Target, a bacterial tetratricopeptide repeat protein: MSTETHTNASEEPVQASVSLGVADLLKEGDGLAREKKWSEALERYRAAVAFEPANAHIHFLIGSCHFKLNEGPQAREALFRAVSLDPANEKIRTWIYRITGMYPGGQVPEA

Starting binder, a nanobody (VHH) numbered sequentially along its chain: DVQLQASGGGSVQAGGSLRLSCVASQNVFGGYDNGWYRQVPGSQRERVALILKGLALLAGSVEGRFTISRDNAKNSIYLQMNNLKPEDSAVYYCRAERSPTYWGQGTQVTVSS

Structure prediction before any mutation:
């Protein structure tokens, strides 16, 4: 069980002795994204992906934020990582097509 | 300085095959946004095939006909083009995306009906 020890002005948020879990970070990020606060949402999603770096859904959310911020290269990088982690995911495949006009064509051995 | 050398283009009849090669002077194909583009005179350069760390991406117009591959030991990527159509005629360029972006000089593919 984790406890929130500080929420006042004398406690700075950057001092994260008790951190939010991935689910809470995603919930906050999603709320911020609904308000079109893409940069703030991105901060939450990046914190979440640090805990689960192989979670394709989080990389997908990061890419969608970059897309909304008109940050094409960063959006592509995140979405390419998402589709590499979950190639069969129809939502990710749709976004890859939307952004690049391309389809996943098959596995390539990693070097 | 990194140089990309593209080769393997030529003239074929519709339904034919060609294999393009791109050899880099250094290991630059390990990232994500690497692959093959093509351009017809007067048009913008378009993506044909990209090679990611574990996955290929293909343009819809070439899906099922083209295959992209990589040989890291030879610093090379390849494009196998089967069942070629006249609309595939273009100059084909290889690209490596690593600050900065590197482009090959292009290789002409001409497909006659």
């Amino acid at each position: 069980m984790s406890t929130e020890t500080h929420t006042n002005a004398s406690e700075e948020p950057v001092q994260a002795s008790v951190s939010l879990g991935v689910a809470d970070l995603l919930k906050e990020g999603d709320g911020l994204a609904r308000e079109k606060k893409w940069s703030e949402a991105l901060e939450r999603y990046r914190a979440a992906v640090a805990f689960e770096p192989a979670n394709a859904h989080i990389h997908f959310l990061i890419g969608s934020c970059h897309f909304k911020l008109n940050e094409g290269p960063q959006a592509r990088e995140a979405l390419f990582r998402a589709v590499s982690l979950d190639p069969a995911n129809e939502k990710i495949r749709t976004w890859i097509y939307r952004i690049t006009g391309m389809y996943p064509g098959g596995q390539v051995p990693e070097a | 300085d990194v140089q990309l050398q593209a080769s393997g283009g030529g003239s074929v009849q519709a339904g034919g095959s060609l294999r393009l090669s791109c050899v880099a002077s250094q290991n630059v194909f390990g990232g994500y946004d690497n692959g093959w583009y093509r351009q017809v005179p007067g048009s913008q350069r378009e993506r044909v095939a990209l090679i990611l760390k574990g996955l290929a991406l293909l343009a819809g117009s070439v899906e099922g006909r083209f295959t992209i591959s990589r040989d890291n030991a030879k610093n090379s990527i390849y494009l196998q083009m089967n069942n070629l159509k006249p609309e595939d005629s273009a100059v084909y360029y290889c690209r490596a995306e690593r600050s900065p972006t590197y482009w090959g000089q292009g290789t002409q593919v001409t497909v006659s009906s």

The site combined a helical face of the target, including Phe80 and Val83, with its C-terminal tail, where Tyr103 to Gly106 formed a strand. The nanobody's CDR2 ran along this tail, making backbone hydrogen bonds through Gly54, Ala56 and Leu58 and packing through nearby hydrophobic side chains. Framework residues Arg47 and Glu63 touched target Met102 and Tyr103, respectively. All structures and binding effects here were computed predictions, not measurements. Each candidate carried swaps in the nanobody and was compared with the incumbent, the best design up to that point.

Leu57→Ile was predicted to bind far more weakly than the starting design. Leu57 had packed against target Met102 and Pro104, and the candidate had no reliable pose. As the two residues are isomers, side-chain shape probably mattered more here than hydrophobicity alone.

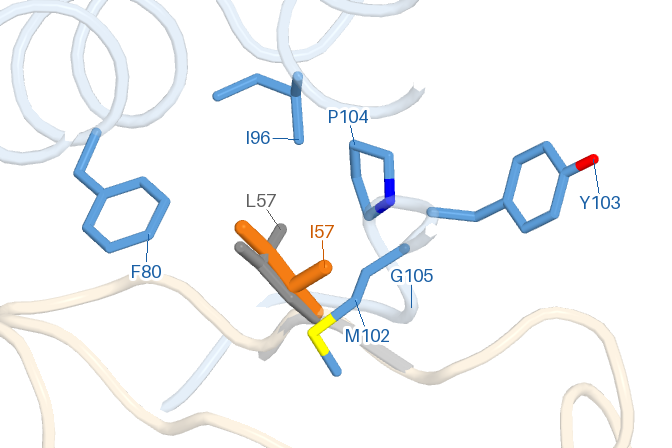
Leu57→Ile laid onto the earlier pose near target Met102 and Pro104, with the old side chain gray, the new one orange and target residues blue. The close-ups each come from a single predicted structure, whose polar contacts are dashed; the description keeps to bonds found in a majority of the models.

Incorporating Asp33→Ser/Ala56→Lys was expected to reduce affinity. Asp33, in CDR1, had made no lasting contact, whereas Ala56 had paired with the backbone of target Gly105 and Gly106. The candidate could not be placed with confidence. A long, charged lysine may have disturbed that pairing, but the swaps were not tested separately.

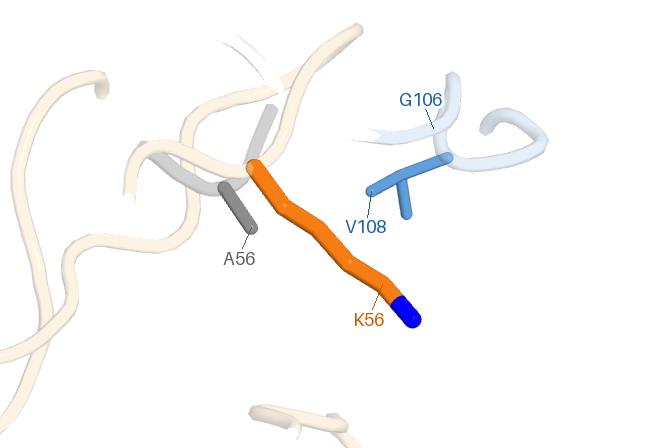
Ala56→Lys near target Gly106 and Val108.

Leu50→Phe was evaluated for binding, and the prediction was unfavorable. Leu50 had rested on target Met102, and no convincing complex emerged with phenylalanine, whose rigid ring may have fitted poorly there.

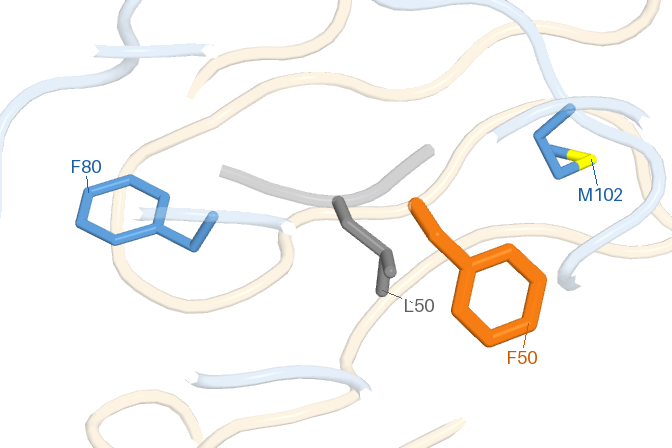
Leu50→Phe near target Phe80 and Met102.

Leu55→Ile left predicted binding about where it was. The side chain kept target Val83 and Gly106 and exchanged Pro104 for Ser84 and Gln107. One set of packing contacts apparently substituted for another, and Leu55 stayed.

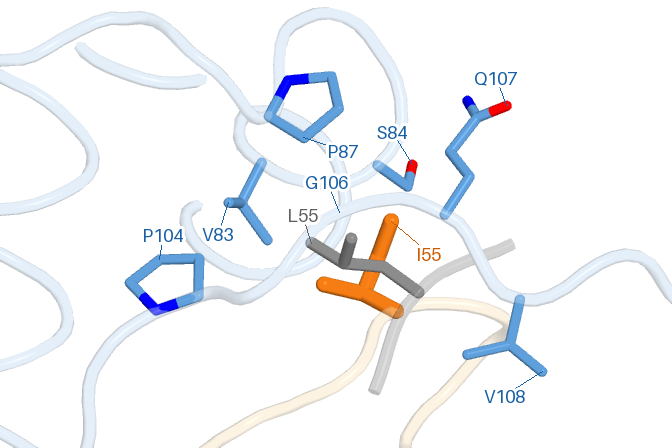
Leu55→Ile among target Val83, Ser84, Pro104, Gly106 and Gln107.

Against the incumbent, Leu52→Ile was computed to bind more strongly. Leu52 had packed on target Phe80, while Ile52 held no persistent contact, so the contacts did not explain the gain. This candidate became the incumbent.

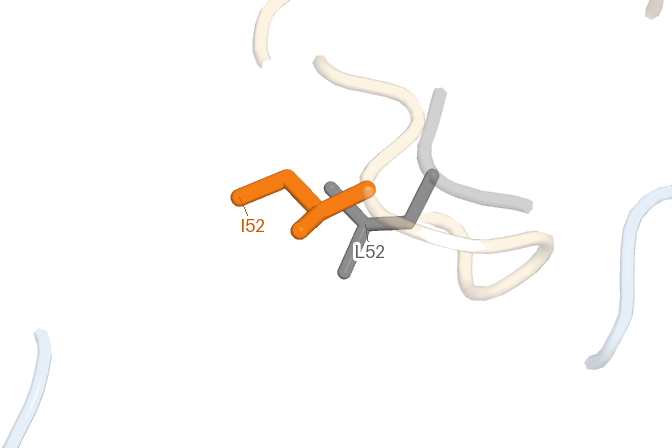
Leu52→Ile with the old binder laid onto the new pose and no target residue close enough to draw.

Introducing Leu58→Trp was predicted to reduce affinity sharply. The backbone of Leu58 had hydrogen-bonded to that of target Tyr103, and the candidate lacked a dependable pose. The bulky indole may have prevented the strands from lying together.

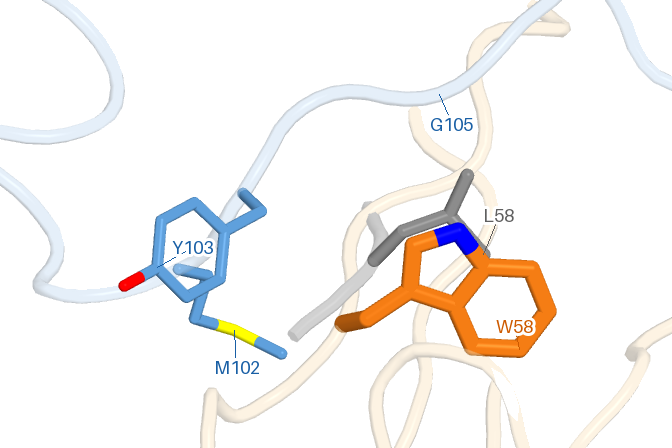
Leu58→Trp near target Met102, Tyr103 and Gly105.

For Leu55→Gln/Leu58→Ile, the computed effect on binding was favorable. Leu55 had packed on target Phe80, Val83 and Gly106. Gln55 kept Phe80 and hydrogen-bonded to the Gly106 backbone, which a leucine side chain cannot do, while Ile58 preserved the pairing with Tyr103. Elsewhere, nanobody Leu57 reached target Thr100, and framework Arg70 gained packing on Val108 and a bond to the Pro109 backbone, although nanobody Asn72 lost a bond to Glu110. Both swaps were carried forward, with neither yet separable from the other.

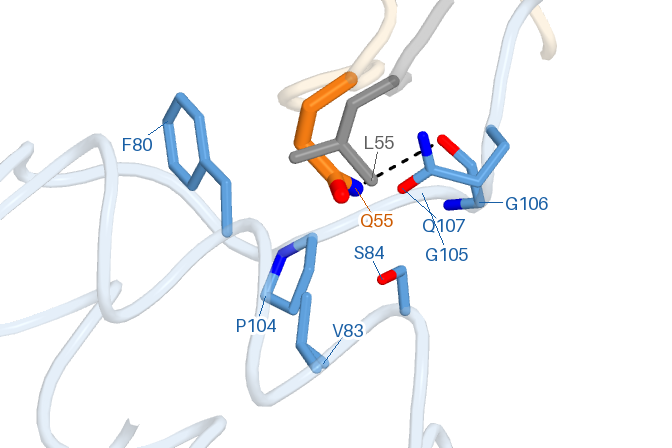
Leu55→Gln near target Phe80, Val83 and Gly106.

Ile58→Gly severely impaired modelled binding. The pairing with target Tyr103 gave way to an uncertain pose. That bond required no side chain, so the flexibility of glycine may have left the strand too loose to form it.

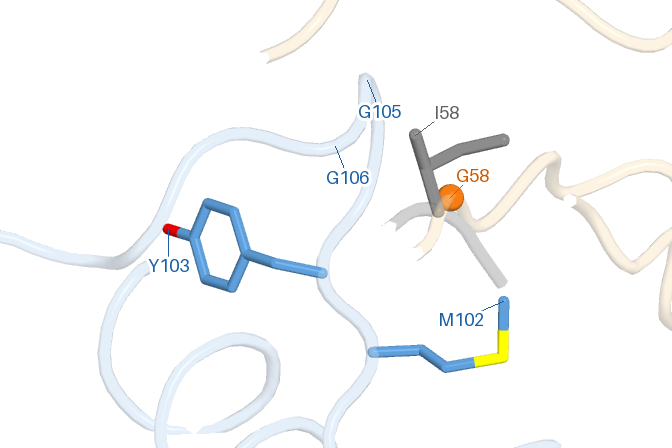
Ile58→Gly beside target Tyr103 and Gly105.

Relative to the incumbent, the reversion Gln55→Leu was weaker in the prediction. Leucine packed on target Phe80, Val83 and Gly106 but could not bond to the Gly106 backbone. Nanobody Arg70 and Asn72 lost contacts with target Val108 to Glu110, while nanobody Asp71 gained one with Ala111. With Ile58 held constant, this comparison supported a contribution from glutamine itself.

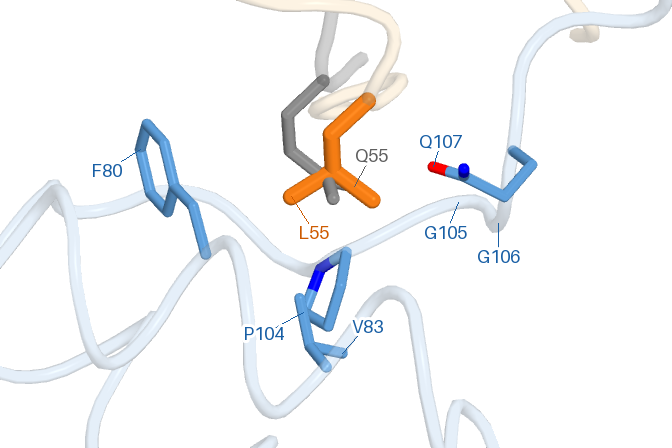
Gln55→Leu near target Phe80, Val83 and Gly106.

Incorporating Leu57→Ala/Ile58→Val was expected to lower affinity greatly. Leu57 had spanned target Phe80, Thr100 and Met102, and Ile58 had paired with Tyr103. No trustworthy pose remained. Loss of hydrophobic bulk was a plausible cause, though it could not be assigned to either position.

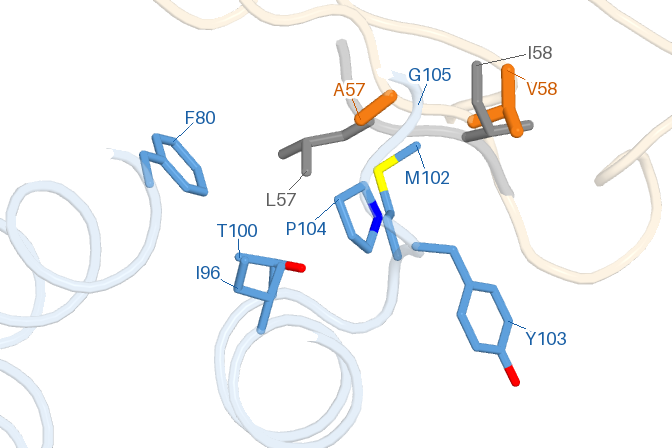
Leu57→Ala/Ile58→Val laid onto the earlier pose near target Phe80, Thr100, Met102 and Tyr103.

Gly54→Arg was assessed next, and the predicted effect was favorable. Arginine retained the backbone bond to target Val108 and added packing on Glu110, although nanobody Arg70 lost its contact with Val108. A long, positive side chain plausibly suited the acidic end of the tail, but no salt bridge was seen. Arg54 joined the incumbent.

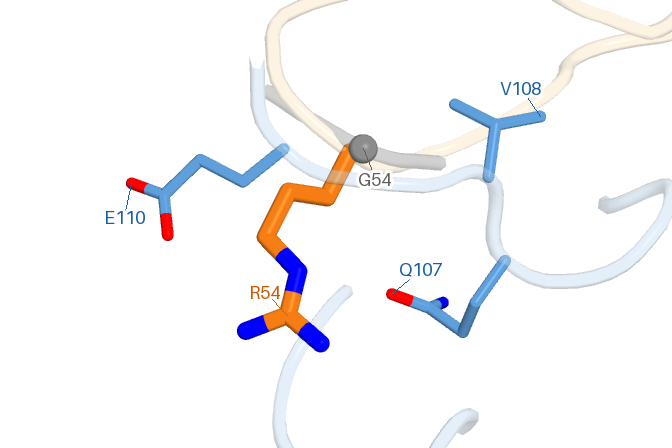
Gly54→Arg beside target Gln107, Val108 and Glu110.

Gln55→Leu/Ala56→Ile markedly impaired predicted binding. Gln55 had packed on target Phe80 and bonded to Gly106 and Gln107, whereas Leu55 lay against Val83 and Pro87. Ile56 kept its backbone pairing and extended its packing from Gly105 through Val108. Nanobody Arg54 and Arg70 gained contacts with Val108, but Arg70 lost Pro109 and Asn72 lost Ala111. The extra packing apparently did not compensate for the lost polar contacts.

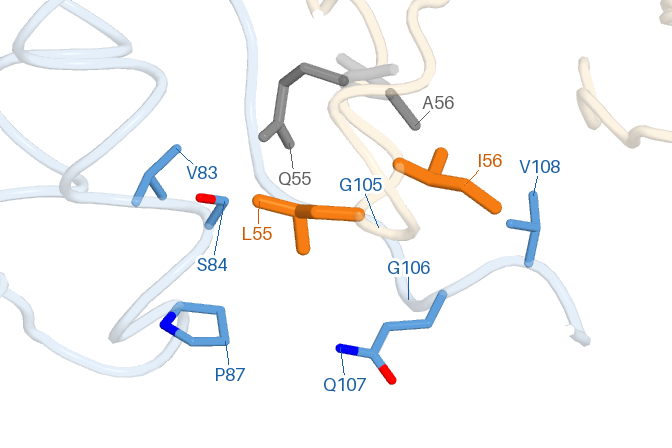
Gln55→Leu/Ala56→Ile near target Val83, Pro87 and Gly105 to Val108.

Ala56→Ile alone was about equivalent to the incumbent in computed binding. It again preserved the pairing and packed along target Gly105 to Val108. Nanobody Arg54 gained contacts with Gln107 and Val108, while Gln55, Arg70 and Asn72 lost bonds to Gln107, Pro109 and Glu110, respectively. Gains and losses seemed to cancel, and Ala56 stayed. The result implicated Leu55, alone or in combination, in the preceding candidate's decline.

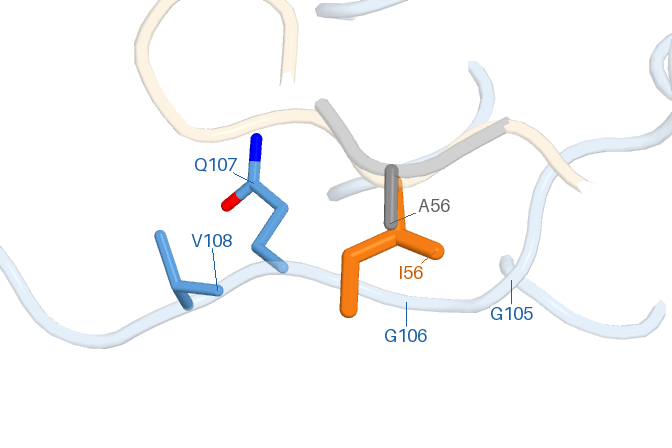
Ala56→Ile along target Gly105 to Val108.

Introducing Gly31→Thr/Gln55→Gly was predicted to reduce affinity substantially. Position 31, in CDR1, made no stable contact before or after. Gly55 merely grazed target Gly106 to Val108, without glutamine's packing or hydrogen bonds. The binder appeared to shift: its Tyr32 and Asp33 met target Phe80, its Arg47 and Leu57 left Thr100, and its Glu63 lost a salt bridge to Arg93. Removal of the glutamine was the likelier cause, although it was not isolated.

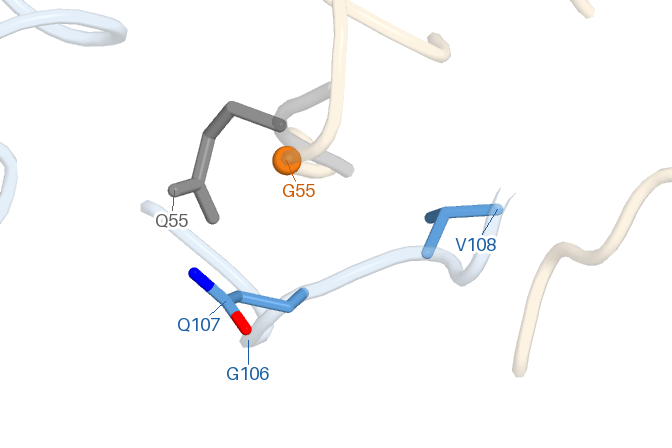
Gln55→Gly near target Gly106 to Val108, with the old binder laid onto the new pose.

For Gln55→Met, the modelled verdict was unfavorable. Methionine packed on target Phe80, Val83 and Pro104 but made no hydrogen bond to Gly106 or Gln107. Its similar length and flexibility suggested that glutamine's advantage lay in the amide.

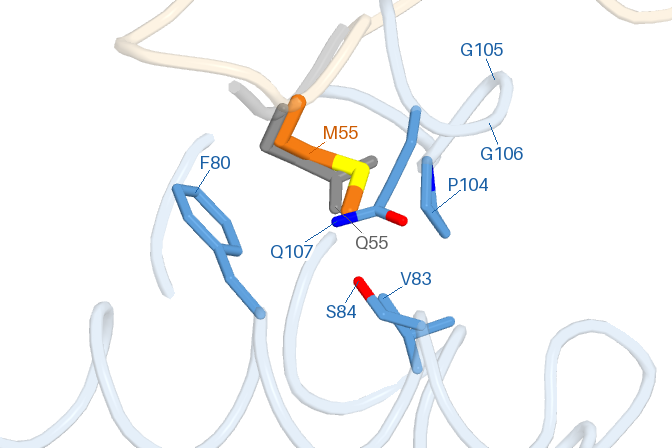
Gln55→Met near target Phe80, Val83, Pro104 and Gln107.

Leu57→Gly greatly impaired predicted binding. In place of leucine's packing on target Phe80, Thr100 and Met102, glycine only brushed the surface. Nanobody Asp33 formed a salt bridge with target Arg76, and Ile52 packed on Arg76 and Glu77, but these contacts apparently could not replace the hydrophobic anchor.

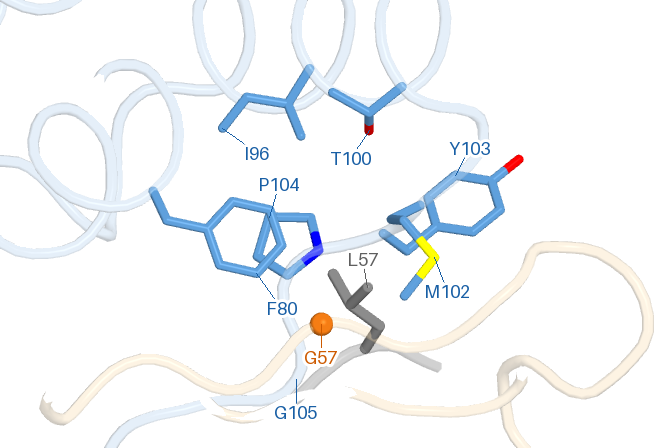
Leu57→Gly near target Phe80, Thr100 and Met102.

Compared with the incumbent, Ala56→Met/Ala59→Ile was computed to be far weaker. Ala56 had paired with target Gly105 and Gly106, and Ala59 had scarcely reached Met102. The candidate yielded no well-defined pose. Added bulk may have disrupted the strand, but since isoleucine had been tolerated at 56, size at that position was not a sufficient explanation.

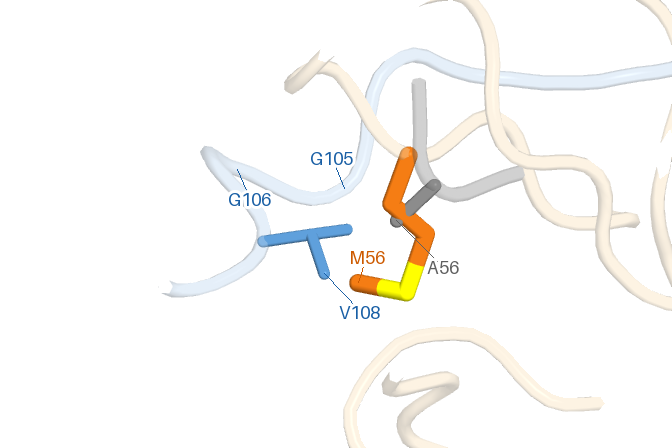
Ala56→Met near target Gly105, Gly106 and Val108.

The best design overall carried Leu52→Ile/Gly54→Arg/Leu55→Gln/Leu58→Ile. It was predicted to bind far better than the starting design, with a moderately confident interface.

Final sequence: DVQLQASGGGSVQAGGSLRLSCVASQNVFGGYDNGWYRQVPGSQRERVALIIKRQALIAGSVEGRFTISRDNAKNSIYLQMNNLKPEDSAVYYCRAERSPTYWGQGTQVTVSS

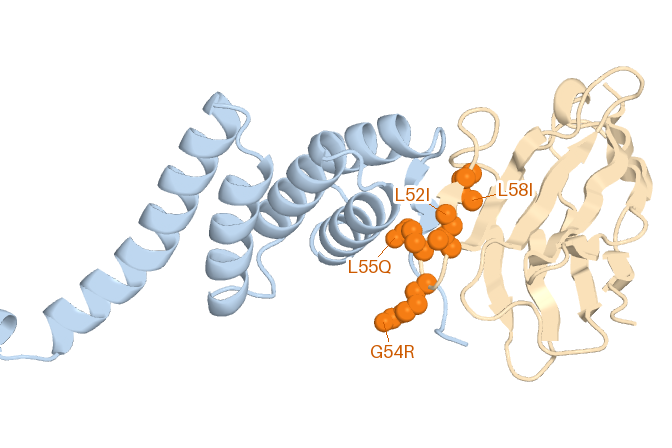
The final complex, with the target pale blue, the binder pale orange and side chains that differ from the start as orange spheres.

The predictions favored a CDR2 that paired backbone to backbone with the target's tail, with nanobody positions 54, 56 and 58 meeting Val108, Gly105/Gly106 and Tyr103. Arginine suited 54, alanine or isoleucine suited 56, and a medium aliphatic residue suited 58. Leucine was preferred at 50, against target Met102, and especially at 57, against Phe80, Thr100 and Met102. Isoleucine was favored at 52, which touched Phe80 in the final model. Position 55 did best with glutamine, which combined packing on Phe80 with hydrogen bonds to the tail. Nanobody Ile51 and framework Arg47, Glu63, Arg70 and Asn72 added contacts but were never varied. The predictions argued against glycine at 57 or 58, isoleucine at 57, the aromatic residues tried at 50 and 58, and trading the amide at 55 for a purely hydrophobic side chain.